# Mutations in a minibinder against a flavin reductase family protein

The target was a flavin reductase family protein with this sequence: MSKEEFMKIISPRQVVLVTTRAFVNGKEIDNIIPVAWHSPLSFDPEMYGIVIGKTRYSCELIRKAGSFVINFISAEYKDDVLFCGTHSGRDVDKFTETRFEKENAEAIDCTRIKQALGFLECEVVNELDVGDHVLFIGKVVNEGFKAEGKRLFHLGGDKFAIC

The starting minibinder had this sequence: NEDVKRAAEELIRRVEGDESLNEVEKDDRKASPEDAKRFKELLREAEEAFDALTGDDERSRELRRQLAKQMQRLRKWLRRSER

Predicted starting complex, target first:
């Protein structure tokens, strides 16, 4: 099965934006990464998993931060989401280059996206190396539901759906 | 490196046992200026210990995760105290 066929059979997948805040070389870094590989893991305690490539800047940042926020974003922000996915936080400040505005998380030292439809504030309680990715297991320590909206779904390659 | 691992373990215990930081989680109060200065130093030490743990073994990964948890606690408290 080709990589293209693999991506087709495992799709569609909702794209969420993961934010994290870490200190690197004495500088505070707030970063955003779109993630399609994520899942609820447990109801009691409430846990959520995200899968991040080992070479991504966000992987380094989440390991160091010990926390992250999952932001559920309206499909109307598709272009901003794509910008976040095609640029590294090593090179640009993604908040200044997109319509996303910062707000402070309540339960952890992390940023949230003000425009999110909802959010999960997570403390990392474990991580697993899974080949070329890391599975971060987050305990949900705060959450919010702000609004309903259509979501962006990745279909493989550069293709997306709205539902 | 066992010396790096022992230093990380000792620092983790020092932060876990810090009474002022533990009271943050209980009472949601501001640190004194003296405690805030000490928390900043603990945070710096924890970041150095984290960066010094370069191994891929299970113990190094676990120690980095524990340090990150303590650093998150320190950052949260410091940020609240700056407001």
């Amino acid at each position: 099965m080709s990589k293209e066929e693999f991506m087709k059979i495992i799709s569609p997948r909702q794209v969420v934006l993961v934010t994290t805040r870490a200190f690197v070389n004495g500088k505070e870094i707030d970063n955003i990464i779109p993630v399609a590989w994520h899942s609820p893991l447990s109801f009691d305690p409430e846990m959520y998993g995200i899968v991040i490539g080992k070479t991504r800047y966000s992987c380094e940042l989440i390991r160091k931060a010990g926390s992250f926020v999952i932001n559920f974003i309206s499909a109307e922000y598709k272009d901003d989401v794509l910008f976040c996915g095609t640029h590294s936080g090593r090179d640009v400040d993604k908040f200044t280059e997109t319509r996303f505005e910062k707000e402070n998380a309540e339960a952890i030292d992390c940023t949230r996206i003000k425009q999110a439809l909802g959010f999960l504030e997570c403390e990392v309680v474990n991580e697993l190396d899974v080949g070329d990715h890391v599975l971060f297991i987050g305990k949900v320590v705060n959450e919010g539901f702000k609004a309903e909206g259509k979501r962006l779904f990745h279909l493989g390659g550069d293709k997306f759906a709205i539902c | 490196n066992e010396d790096v691992k022992r230093a990380a373990e000792e620092l983790i215990r020092r932060v876990e046992g810090d009474e002022s930081l533990n009271e943050v989680e209980k009472d949601d109060r501001k640190a004194s200026p003296e405690d805030a200065k000490r928390f900043k130093e603990l945070l710096r030490e924890a970041e150095e210990a984290f960066d010094a743990l370069t191994g891929d073994d299970e113990r190094s990964r676990e120690l980095r995760r524990q340090l990150a948890k303590q650093m998150q606690r320190l950052r949260k408290w410091l940020r609240r105290s700056e407001r």

None of these binders was made or assayed, and all structures and outcomes are computed predictions.

## 1. Binder positions 76 and 79

The first design changed Lys76 to Arg and Arg79 to Lys, both in the binder's helix 4, and ranked worse than the starting sequence. That sequence remained the template, the best design so far and the basis for the next.

Arg76 still lay against target Ala107, but its hydrogen bond moved from that residue's backbone to the backbone of Glu106. Lys79 kept the salt bridges to target Glu28 and Asp109 while losing the packing against Arg21, and binder Arg75 stopped packing on Asp109. Since both mutations conserved charge, side-chain shape probably mattered, though neither could be blamed individually.

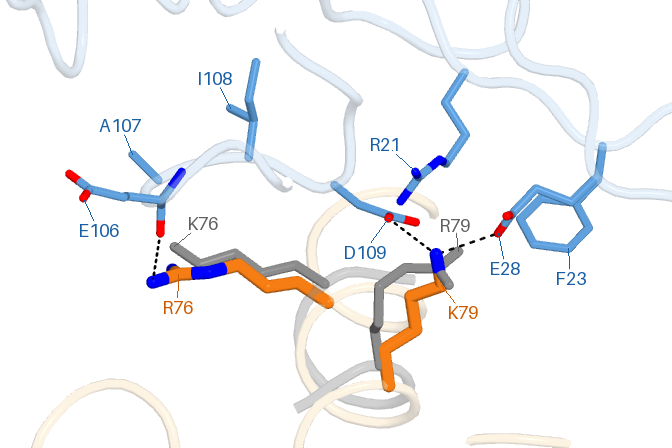
Lys76 to Arg and Arg79 to Lys near target Arg21, Glu28 and Glu106 to Asp109, with old side chains in gray, new ones in orange and target residues in blue. The close-ups each come from a single predicted structure, whose polar contacts are dashed; the description keeps to bonds found in a majority of the models.

## 2. Binder position 47

Mutating Glu47 to Ser in helix 3 increased predicted affinity, and this design became the template.

The glutamate had only grazed target Phe23, whereas serine packed against the ring and hydrogen-bonded to target Lys64. A small, neutral hydroxyl side chain may fit between an aromatic ring and a lysine more easily than a long, charged one.

Helix 4 also adjusted. Binder Met71 gained packing on Lys64, and Arg75 traded its contact with Phe23 for a hydrogen bond to the backbone of target Arg21. Binder Lys76 lost its hydrogen bond to Ala107, and Arg79 its packing on Arg21.

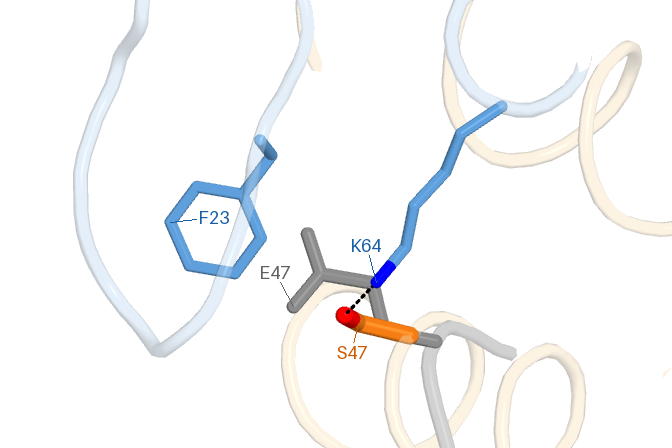
Glu47 to Ser beside target Phe23 and Lys64.

## 3. Binder position 76

With Lys76 changed to Leu, the design was expected to be a stronger binder and replaced the template.

The lysine had been left with only marginal contact to target Ala107 and Asp109. Leucine packed against both, and against Ile108 between them. This loop offers nonpolar surface, which a branched hydrocarbon probably covered better than a flexible, charged chain.

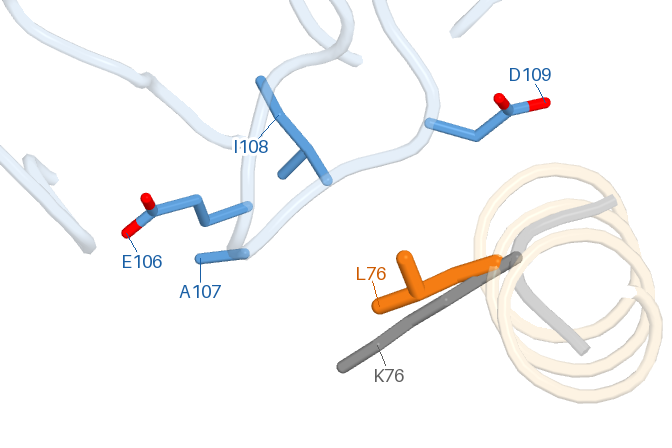
Lys76 to Leu against the target loop from Glu106 to Asp109.

## 4. Binder positions 75 and 76

Arg75 to Trp, together with Leu76 to Arg, was expected to reduce affinity greatly, and the template was kept.

No reliable bound structure emerged, so only the old contacts offered clues. The mutations removed the salt bridge from Arg75 to target Asp109 and the leucine that covered Ala107 to Asp109. A rigid indole may have been too bulky, or the charge at 76 may have been unsuitable, but the effects were not separated.

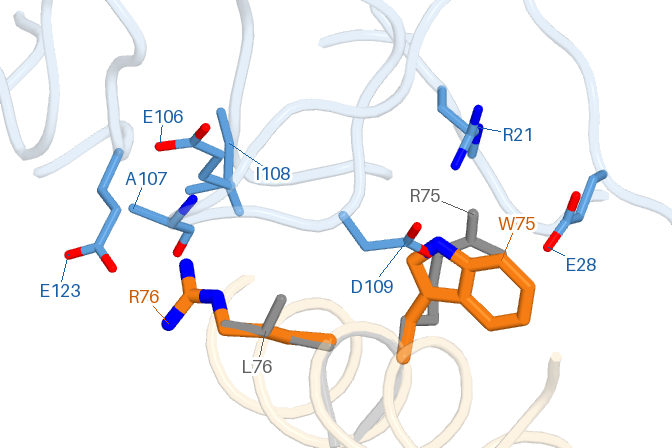
Arg75 to Trp and Leu76 to Arg, overlaid on the template's pose near target Arg21, Glu28 and Glu106 to Asp109.

## 5. Binder position 75

The single mutation Arg75 to Leu ranked worse and was not carried forward.

Leucine packed on target Phe23 and Asp109 but could not form the arginine's salt bridge, and neighboring binder Leu76 lost contact with Ala107. The added nonpolar contact apparently did too little to offset these losses.

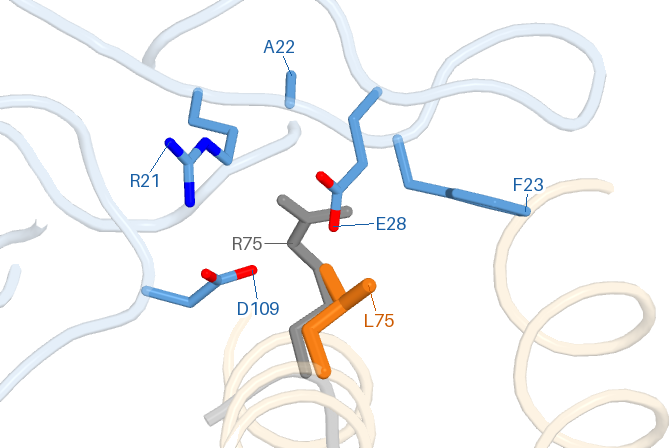
Arg75 to Leu near target Arg21, Phe23, Glu28 and Asp109.

## 6. Binder positions 65, 72 and 75

Three helix 4 mutations, Arg65 to Leu, Gln72 to Asn and Arg75 to Met, together enhanced predicted affinity. All entered the template.

Arg65 had only brushed target Val125 and Asn126, while Leu65 packed on Val124. Gln72 had rested on target Ile108; the shorter Asn72 hydrogen-bonded to Ser67 and the backbone of Asp109, and also packed against the latter. Met75 gave up the salt bridge but spread across target Arg21, Phe23, Glu28 and Asp109. Meanwhile, binder Leu76 lost its packing on Ala107, and Arg79 its packing on Asp109.

A charge at 75 was therefore not essential in this setting. Unbranched, flexible methionine may have followed the surface better than leucine had, although the gain belonged to the three mutations as a group.

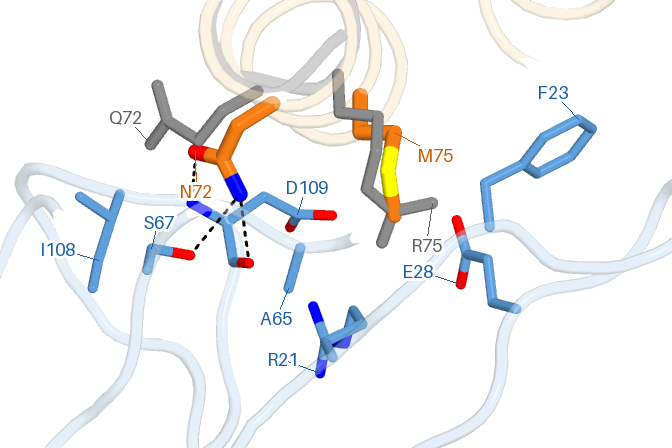
Gln72 to Asn and Arg75 to Met among target Arg21, Phe23, Glu28, Ser67, Ile108 and Asp109.

## 7. Binder positions 44, 72 and 79

The design carrying Arg44 to His, Asn72 to Ala and Arg79 to Asn was expected to be a far weaker binder and was set aside.

Its placement on the target was uncertain. In the template, Arg44 of helix 3 scarcely reached target Phe23, but Asn72 held hydrogen bonds to Ser67 and Asp109, and Arg79 formed salt bridges with Glu28 and Asp109. Alanine has no side-chain hydrogen-bonding group and asparagine has no charge, so the losses at 72 and 79 were the likelier causes.

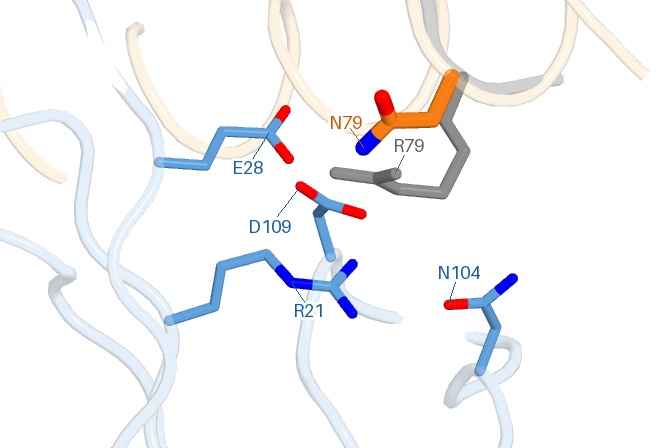
Arg79 to Asn, overlaid on the template's pose near target Arg21, Glu28, Asn104 and Asp109.

## 8. Binder position 17

Changing Gly17 to Ser left predicted affinity about the same, and the template kept its glycine. Neither residue at this helix 1 position made lasting contact with the target, which was consistent with the neutral result.

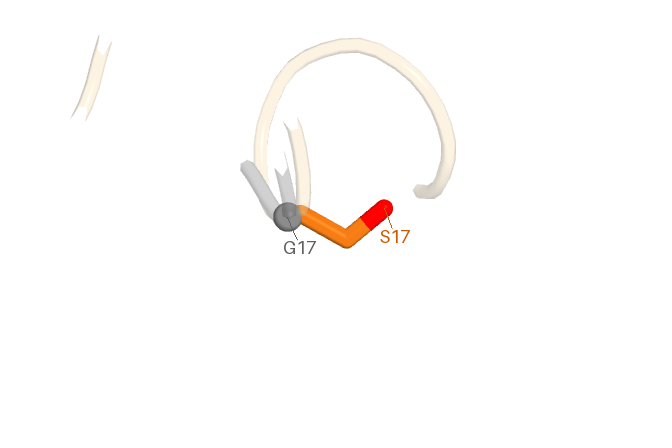
Gly17 to Ser, with no target residue near enough to be shown.

## 9. Binder positions 50, 65 and 72

Predicted affinity decreased sharply with Phe50 to Leu, Leu65 to Asp and Asn72 to Phe, so none was adopted.

The binder could not be placed with confidence. In the template, the ring of Phe50 in helix 3 lay on target Arg63 and Lys64, whose long side chains offer good packing surfaces for an aromatic group. Leucine might have covered them less well. Asp65 put a charge where leucine had met target Val124, and Phe72 replaced a small hydrogen-bonding amide with a large ring. Any of these could have contributed.

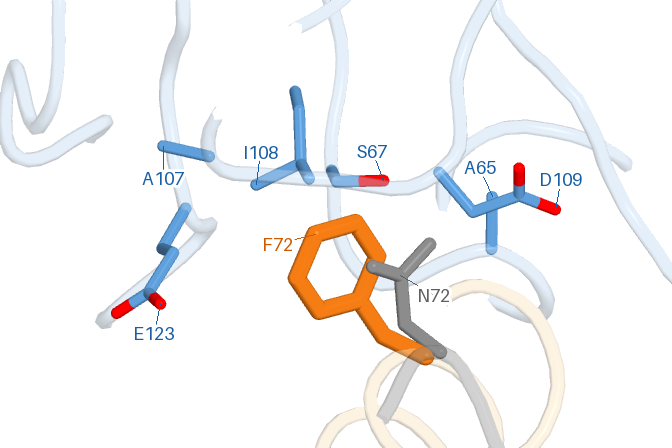
Asn72 to Phe, overlaid on the template's pose near target Ala65, Ser67, Ile108 and Asp109.

## 10. Binder positions 44, 71 and 76

Combining Arg44 to His, Met71 to Ala and Leu76 to Ala gave a design that ranked worse, leaving the template unchanged.

His44 packed on target Phe23, which the arginine had hardly reached. However, Ala71 lost the methionine's contact with target Lys64, and Ala76 retained Asp109 but not Ile108. Binder Arg80 also lost its hydrogen bond to the backbone of target Glu106. Trimming the two hydrophobic side chains probably cost more than the histidine added.

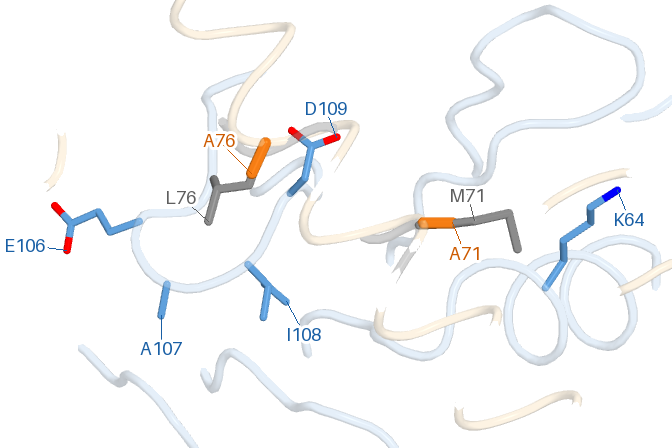
Met71 to Ala and Leu76 to Ala near target Lys64 and Glu106 to Asp109.

## 11. Binder positions 47, 61 and 79

Ser47 to Arg, Arg61 to Tyr and Arg79 to Gln were together expected to reduce affinity severely, and were discarded.

No dependable binding arrangement was found. Arg61 in helix 4 had no persistent target contact in the template. Arg47, however, put a large cation where serine had hydrogen-bonded to the positively charged target Lys64, and neutral Gln79 could not preserve the salt bridges to Glu28 and Asp109. Both designs that removed the charge at 79 fared very poorly, though each carried other mutations.

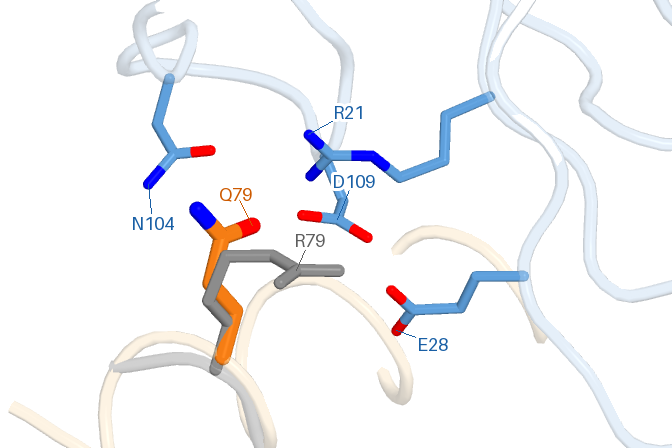
Arg79 to Gln, overlaid on the template's pose near target Arg21, Glu28, Asn104 and Asp109.

## 12. Binder positions 43 and 61

A design with Leu43 to Ile and Arg61 to Lys ranked about level with the template, which was retained.

In helix 3, isoleucine packed on target Phe23 just as its isomer had. Lys61 formed a new salt bridge with target Asp129, but no overall gain followed, perhaps because ion pairs must compete with water.

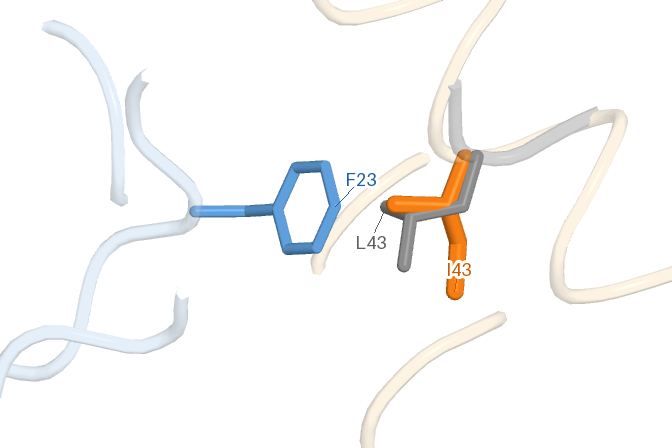
Leu43 to Ile beside target Phe23.

## 13. Binder position 66

Gln66 to Arg was expected to have little effect on affinity and was not kept. Although the position lay in helix 4, neither side chain engaged the target consistently, so the added charge had no steady partner there.

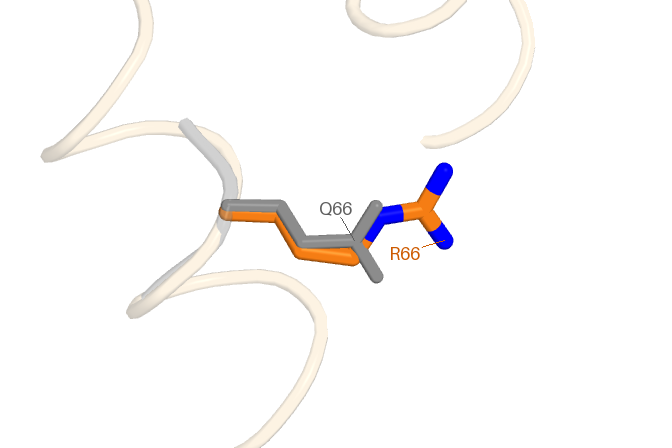
Gln66 to Arg, with no target residue within drawing range.

## 14. Binder positions 69 and 78

Mutating Lys69 to Tyr and Leu78 to Ile in helix 4 gave what was expected to be a stronger binder, and it became the template.

Lys69 had made no stable contact, whereas the tyrosine packed against target Glu123, extending the interface onto a strand. Position 78 stayed clear of the target with either residue, and binder Leu76 lost its packing on Ile108. The broad tyrosine ring was the more evident source of the gain, but an effect of Ile78 within the binder could not be excluded.

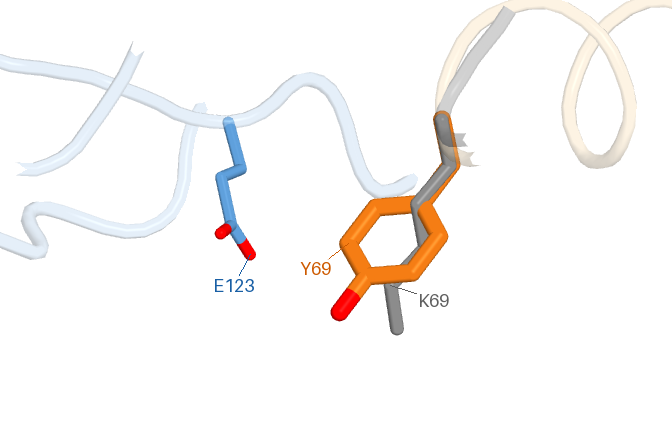
Lys69 to Tyr beside target Glu123.

## 15. Binder positions 43, 50 and 65

Predicted affinity decreased with Leu43 to Trp, Phe50 to Asp and Leu65 to His, and the template stood.

Trp43 maintained the packing on target Phe23. His65 hydrogen-bonded to the backbone of target Val124 and packed on Val125, where the leucine had by then only grazed the strand. Asp50 formed a salt bridge with target Lys64 but gave up the aromatic packing on Arg63 and Lys64.

Binder Arg79 regained packing on Asp109, but Ser47 lost its contacts with Phe23 and Lys64, and Met71 came away from Phe23. The new polar contacts apparently could not make up for a looser fit around helix 3.

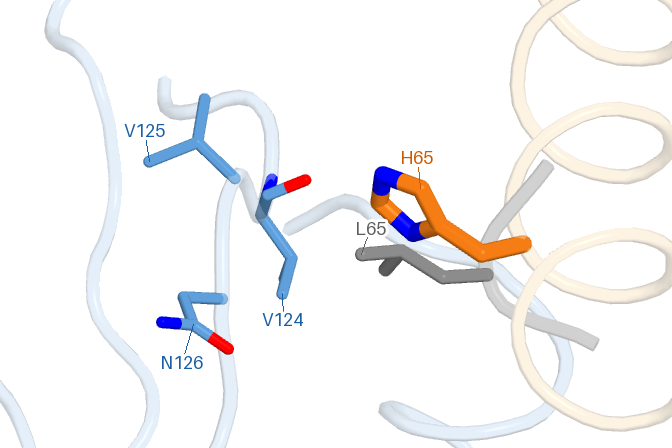
Leu65 to His alongside target Val124, Val125 and Asn126.

## The best design

Design 14 was the best overall and ranked far better than the start, with a confidently predicted interface. It carried Ser47, Leu65, Tyr69, Asn72, Met75, Leu76 and Ile78 as its mutations.

Its sequence was: NEDVKRAAEELIRRVEGDESLNEVEKDDRKASPEDAKRFKELLREASEAFDALTGDDERSRELRLQLAYQMNRLMLWIRRSER

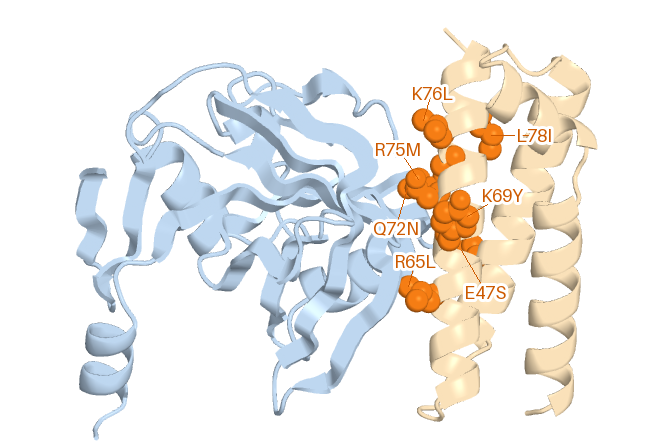
The final complex, with the target in pale blue, the binder in pale orange and the side chains that differ from the start as orange spheres.

## What this target wants from a binder

The predictions favored close packing by helices 3 and 4 around target Phe23, Lys64 and Asp109. In helix 3, this meant Leu or Ile at 43 against Phe23, a small hydroxyl side chain at 47 between Phe23 and Lys64, and an aromatic ring at 50 over Arg63 and Lys64. Binder Asp51, which paired with Lys64, was never varied.

In helix 4, the favored design had leucine at 76 on the Asp109 loop, methionines at 71 and 75 around Phe23, a short amide at 72 for Ser67 and the Asp109 backbone, and tyrosine at 69 against Glu123. Binder Arg79 bridged Glu28 and Asp109 despite the nearby positive charge of target Arg21, and Arg80 bonded to the Glu106 backbone. Only the gains from Ser47 and Leu76 were isolated by single mutations.

The predictions disfavored leucine at 75. In combination with other mutations, they also disfavored replacing Phe50, Asn72 or Arg79, placing arginine at 47 or 76 or tryptophan at 75, and trimming 71 and 76 to alanine. Mutations at 17 and 66, which lacked steady target contact, offered no predicted benefit.